# Tuning an antibody against a bacterial DUF7689 domain

The target, a bacterial DUF7689 domain-containing protein: MHTFFPMLQSSAYKVTSPATIEYNCIAWAAGDTETWWWPDPFDQYFWPLGILREETIDAFVKAFEFLGYTICRDANYETGYEKVAIYAKPDGRPTHAARQIDSEKWTSKIGRLEDIEHGINSLSGAIYGVPIVYMKRPKG

The starting antibody Fv: VH: EVQLVQSGAEVKKPGASVKVSCKASGYNILLFFTYWVRQAPGQGLEWIGEIIARKGDTNFNEKFKSRATLTVDTSTSTAYLELSSLRSEDTAVYYCARPGYWEYWGQGTLVTVSS VL: DIQMTQSPSSLSASVGDRVTITCKASQNINKFRAWFQQKPGKAPKGLIRSEGYLSSGVPSRFSGSGSGTDFTLTISSLQPEDFATYYCQQDGDNLYTFGQGTKVEIK

Structure prediction before any mutation:
């Protein structure tokens, strides 16, 4: 299944046929279970209006600021707040986002797979890189 | 590549102020906290405070809060620590750093306060 | 204020030895702590992040463990380049408190 994704990305048909997936990792982190969010250069996926459409940490930060988040120092649980984490590879390219559940657990969508509960560093590695920026907002 | 380059050594008299600069390159300084730590001769590390330029938010070790000012000039990608009302006990090497998973440190700035 | 107390304050060890440094927080800090190495005349270098993740370029002989109030840094096989002073750090309660340091000497 997971080795299947490199082949999927190399096909233009797979890129133009996203109807099989209702949402992705950043949409999930934003609380959206109905839409793919990605700042692709071909404007095929949702990206908030007025936010620069580019695959950068700055664009991801701006998207979460649109949702009321602000950059915070760390993954520590803060009562009354909800947090997200943005993952990046060493080159600075954003790869993934996760939502904080409690002092130990995060949840994220793994591409087209199920939503999972995991530790903040459990997904770190070659595919997603590491959590590099944390953001928080008051719970509603 | 990510680098933090600090200003040179300073010699000050008690009661004066010092302003240490920390120029960041290789990343967007707006996206990360800048962290200040000092180390007196022969002593351990002491955290001073931090700043995130995007909103100007600061957080300080209470020991320094009344005398320390943290700023960032985003046009030059440079963070500053200003410490006022200097005493001989403020003699230390002052470091800036970008905290996080990939962590980067400046080379340190020796501030000597002599009466 | 959270106090971070390291043990021992110094130790002597031979190349190849297993070295363990402990850090005790005055109150529960969950798993949010870091470990730093500092060589004379140099800036500190981060070794380990929360939950034991190694910083970039740090050899696998370094590991961190513990939760709550008690934390350890382990060097499984001490190398000549590992003699240095080691600091623990916590970031609970919106502070970055360092331990007092542990000096690791060869011999």

Residues are numbered sequentially along each chain, not by an antibody scheme. All structures and binding outcomes here are computed predictions, not measurements.

The target site includes a helix bearing I57, D58, V61 and E65, a loop running from T70 to Y77, and a nonpolar strand, V130 to V133. The heavy chain touches all three, while the light chain meets the loop and nearby N121.

## Round 1: light-chain Y53S

Predicted affinity barely changes with light-chain Y53S. The CDR-L2 tyrosine packs against target N121, whereas serine hydrogen-bonds to it. With other contacts also shifting, the exchanges seem to balance. The starting design remains the running best.

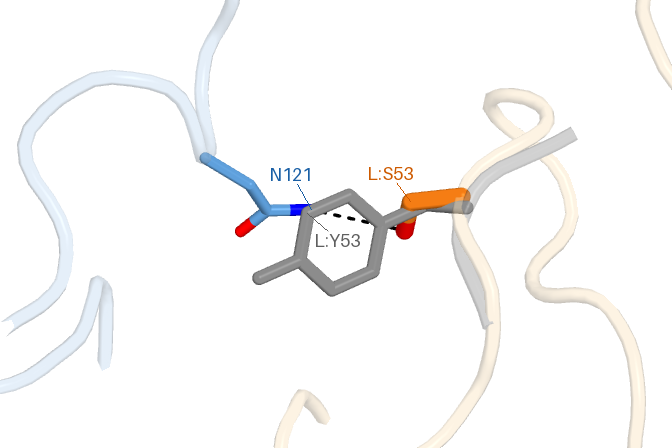
Light-chain Y53S beside target N121, with the old side chain gray, the new one orange and target residues blue. The close-ups each come from a single predicted structure, whose polar contacts are dashed; the description keeps to bonds found in a majority of the models.

## Round 2: heavy-chain R54D

Heavy-chain R54D decreases predicted affinity. In CDR-H2, arginine forms salt bridges with target D58 and E65 and leans on V61. Aspartate gives these up and puts a negative charge near E65, which probably outweighs its new contact with target I71. The mutation is dropped.

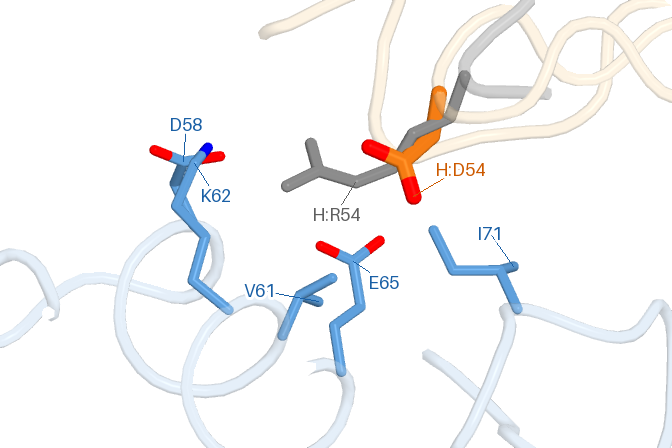
Heavy-chain R54D with target D58, V61, K62, E65 and I71.

## Round 3: heavy-chain N28R

With heavy-chain N28R, predicted affinity decreases. The CDR-H1 asparagine only grazes target D58. Arginine might seem a natural partner for that acid, but it cannot be placed reliably, so the contacts offer no explanation. Asparagine stays.

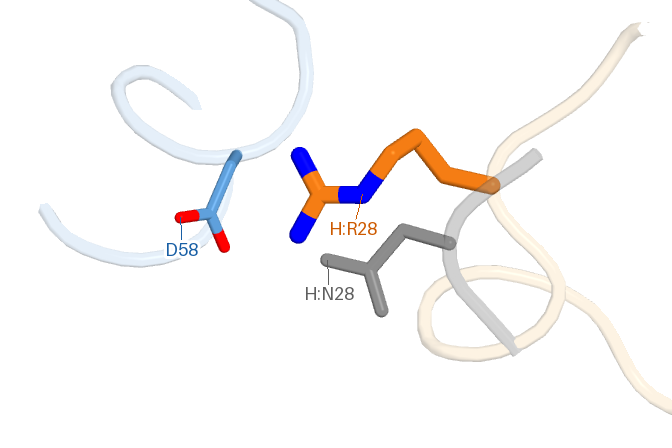
Heavy-chain N28R near target D58.

## Round 4: heavy-chain K55Q

Heavy-chain K55Q increases predicted affinity. The CDR-H2 lysine rests against target T70. Glutamine keeps that contact, extends it to I71 and hydrogen-bonds to the I71 backbone. A neutral amide, able to donate and accept hydrogen bonds, appears well suited to this uncharged stretch. This becomes the running best.

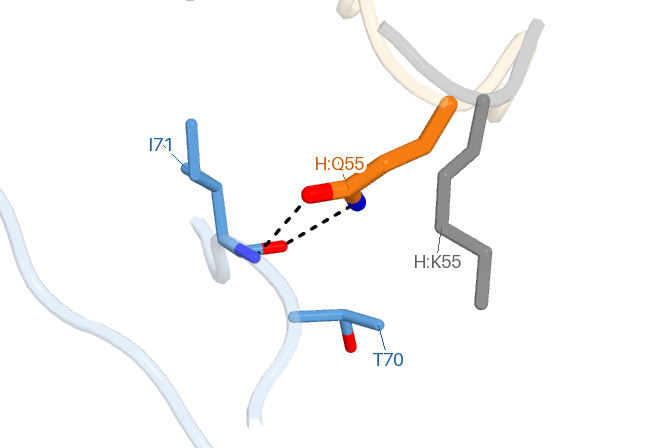
Heavy-chain K55Q with target T70 and I71.

## Round 5: heavy-chain F32N, F33Y and R54I

Together, heavy-chain F32N, F33Y and R54I decrease predicted affinity sharply. Beforehand, F32 lies against target I132, F33 against C72 and R73, and R54 pairs with the helix acids. None of the replacements has a dependable modelled position. Losing a nonpolar ring and the salt bridges could both hurt, but the blame cannot be divided. All three are discarded.

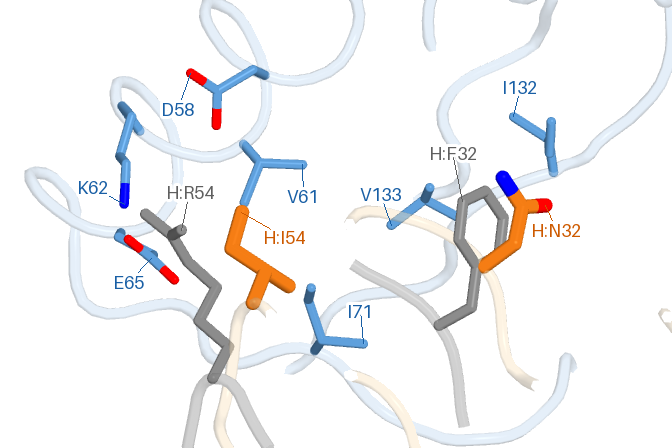
Heavy-chain R54I and F32N with target D58, V61, E65, I71, I132 and V133.

## Round 6: light-chain E51Q, D91S and L95M

Predicted affinity increases with light-chain E51Q, D91S and L95M. In CDR-L3, D91 sits near the like-charged target D74. Serine removes that charge, keeps the backbone hydrogen bond to target N76 and adds another bond to it. Where L95 only brushes target R73, M95 makes a backbone hydrogen bond, as does light-chain D93. In CDR-L2, Q51 makes faint contacts where E51 has no steady ones.

Relief of repulsion is a plausible contributor, though no mutation is tested alone. All three enter the running best.

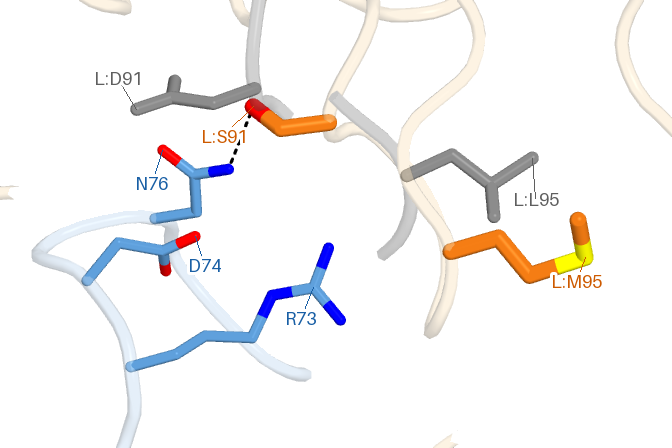
Light-chain D91S and L95M with target R73, D74 and N76.

## Round 7: light-chain R49E

Light-chain R49E leaves predicted affinity about level. This framework arginine skims target Y134, and glutamate skims N121 instead. Contacts elsewhere are both gained and lost. The position seems too peripheral for its charge to matter much, and the mutation is not kept.

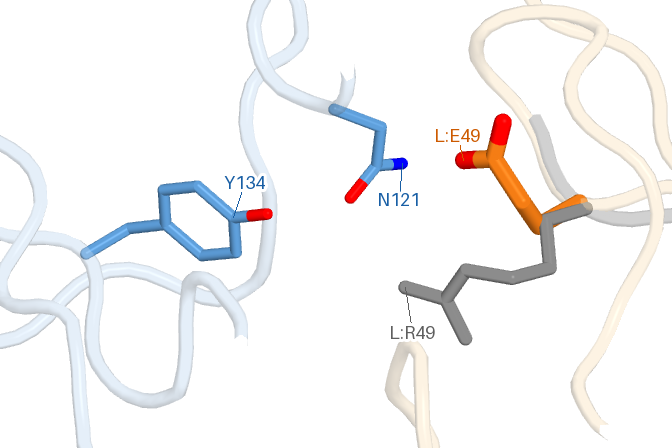
Light-chain R49E with target N121 and Y134.

## Round 8: heavy-chain Y101K

Heavy-chain Y101K brings a decrease in predicted affinity. The CDR-H3 tyrosine covers target V130 and P131, while lysine reaches only V130. Light-chain S50 also loses its hydrogen bond to target N76. A broad ring probably fits this nonpolar patch better than a flexible, charged chain. Tyrosine is retained.

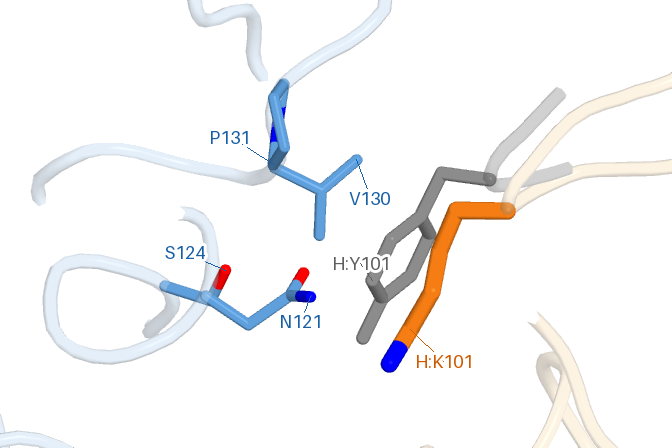
Heavy-chain Y101K with target N121, S124, V130 and P131.

## Round 9: heavy-chain L31S, light-chain Q51F and Y53L

Combining heavy-chain L31S with light-chain Q51F and Y53L causes a large decrease in predicted affinity. In CDR-H1, L31 nestles against target I57, D58 and V61, whereas serine offers just a hydrogen bond to D58. F51, like Q51, hardly meets the target, and L53 keeps target N121 but loses I120. The salt bridge from light-chain K31 to target E104 also disappears.

Lost packing on the helix is a reasonable suspect, but this round cannot isolate it. The running best is unchanged.

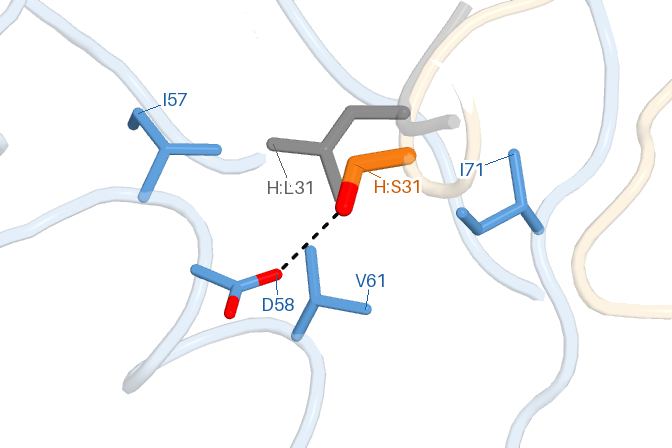
Heavy-chain L31S with target I57, D58, V61 and I71.

## Round 10: light-chain F32Y

Light-chain F32Y increases predicted affinity. Both rings pack against target N76 from CDR-L1, but tyrosine also hydrogen-bonds to the backbone of target Y77. Its added hydroxyl likely accounts for the gain, even though light-chain S50 and S91 each give up a hydrogen bond to N76. The mutation joins the running best.

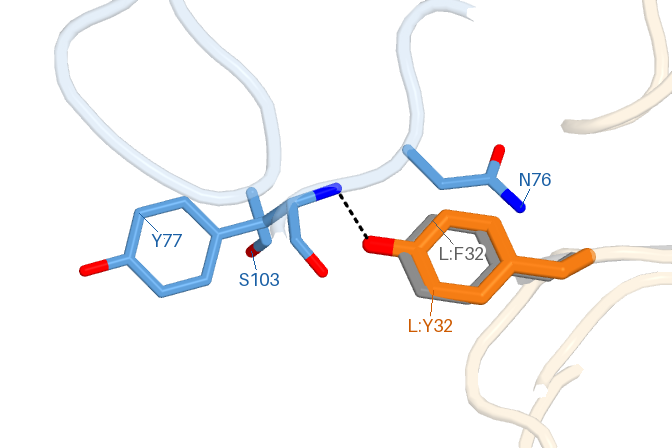
Light-chain F32Y with target N76, Y77 and S103.

## Round 11: heavy-chain L30I

Predicted affinity holds roughly steady under heavy-chain L30I. The CDR-H1 leucine only just reaches target I71, and isoleucine makes no lasting contact, so little seems to be at stake. Leucine stays.

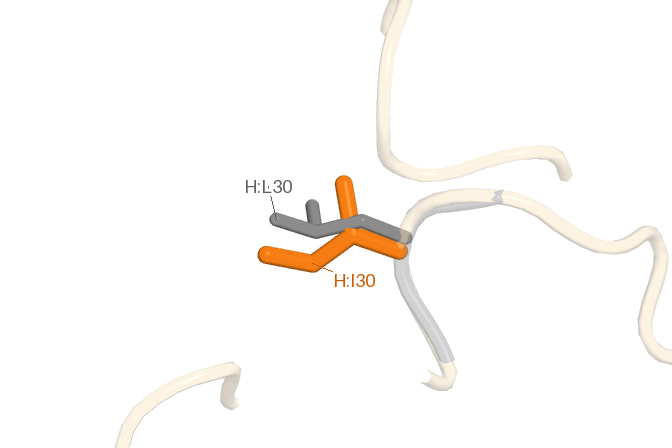
Heavy-chain L30I, with no target residue close enough to draw.

## Round 12: light-chain Y53G

Light-chain Y53G makes little difference to predicted affinity. Tyrosine lies against target I120 and N121, while glycine has no steady contact. Together with round 1, this suggests that the ring contributes little despite touching the target. The mutation is not carried forward.

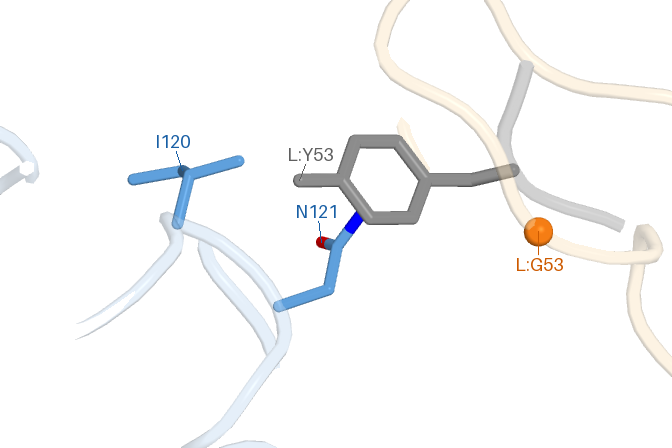
Light-chain Y53G with target I120 and N121.

## Round 13: light-chain Y32K

Predicted affinity decreases with light-chain Y32K. Lysine still touches target N76 but loses tyrosine's bond to the Y77 backbone. Light-chain S91 and D93 also lose their backbone bonds to the target loop. As in round 10, a rigid ring tipped with a hydroxyl appears the better fit, and Y32 remains.

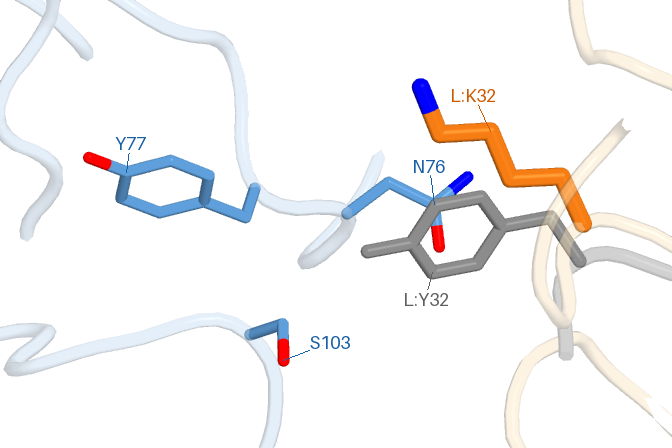
Light-chain Y32K with target N76, Y77 and S103.

## Round 14: light-chain S50H

After light-chain S50H, predicted affinity is essentially unchanged. The CDR-L2 serine is only loosely in touch with target N76, and histidine finds no stable partner. Light-chain Y53 slips off target I120, apparently at little cost. The running best stands.

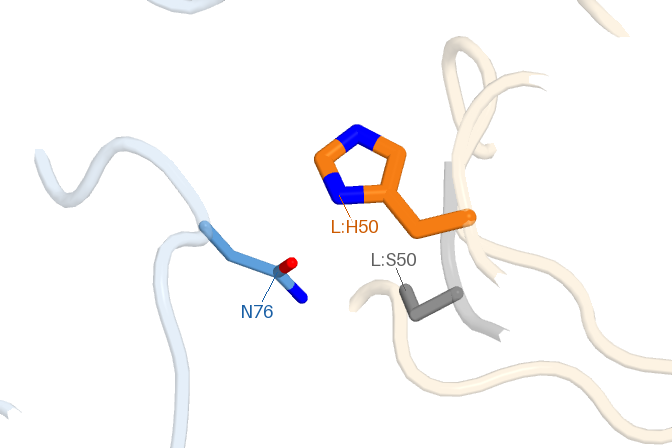
Light-chain S50H near target N76.

## The final design

The best design overall comes from round 10 and carries heavy-chain K55Q with light-chain F32Y, E51Q, D91S and L95M. Its predicted affinity is far higher than at the start, and its interface is modelled with confidence.

Its sequence: VH: EVQLVQSGAEVKKPGASVKVSCKASGYNILLFFTYWVRQAPGQGLEWIGEIIARQGDTNFNEKFKSRATLTVDTSTSTAYLELSSLRSEDTAVYYCARPGYWEYWGQGTLVTVSS VL: DIQMTQSPSSLSASVGDRVTITCKASQNINKYRAWFQQKPGKAPKGLIRSQGYLSSGVPSRFSGSGSGTDFTLTISSLQPEDFATYYCQQSGDNMYTFGQGTKVEIK

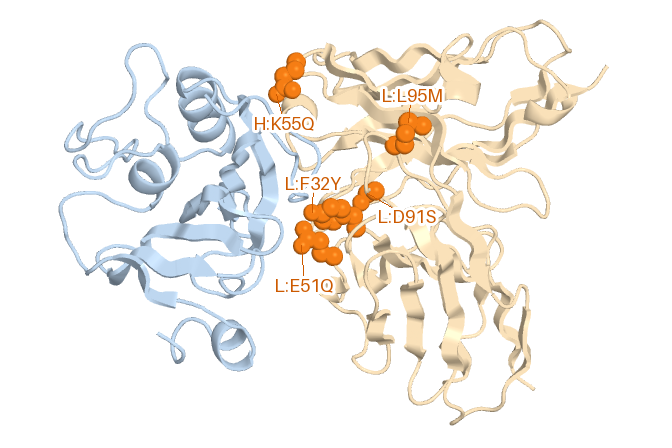
The final complex, with the target pale blue, the binder pale orange and side chains that differ from the start as orange spheres.

## What this target wants

Along the target's T70 to Y77 loop, the predictions favor neutral side chains that hydrogen-bond to the backbone: glutamine at heavy-chain 55 and tyrosine at light-chain 32. They also favor light-chain Q51, S91 and M95 as a set, which removes an acid near target D74. Target R73 is held by a salt bridge from heavy-chain E50 and packing from light-chain Y96, neither tested by mutation.

At the helix, they favor arginine at heavy-chain 54, facing target D58 and E65, and probably a nonpolar residue at heavy-chain 31. Over the V130 to V133 strand, they favor aromatic rings, most clearly heavy-chain Y101, with less direct support for heavy-chain F32 and W102.

The predictions argue against aspartate at heavy-chain 54, arginine at heavy-chain 28, and lysine at heavy-chain 101 or light-chain 32. Heavy-chain 30 and light-chain 49, 50 and 53 tolerate the single mutations tried but show no clear gain.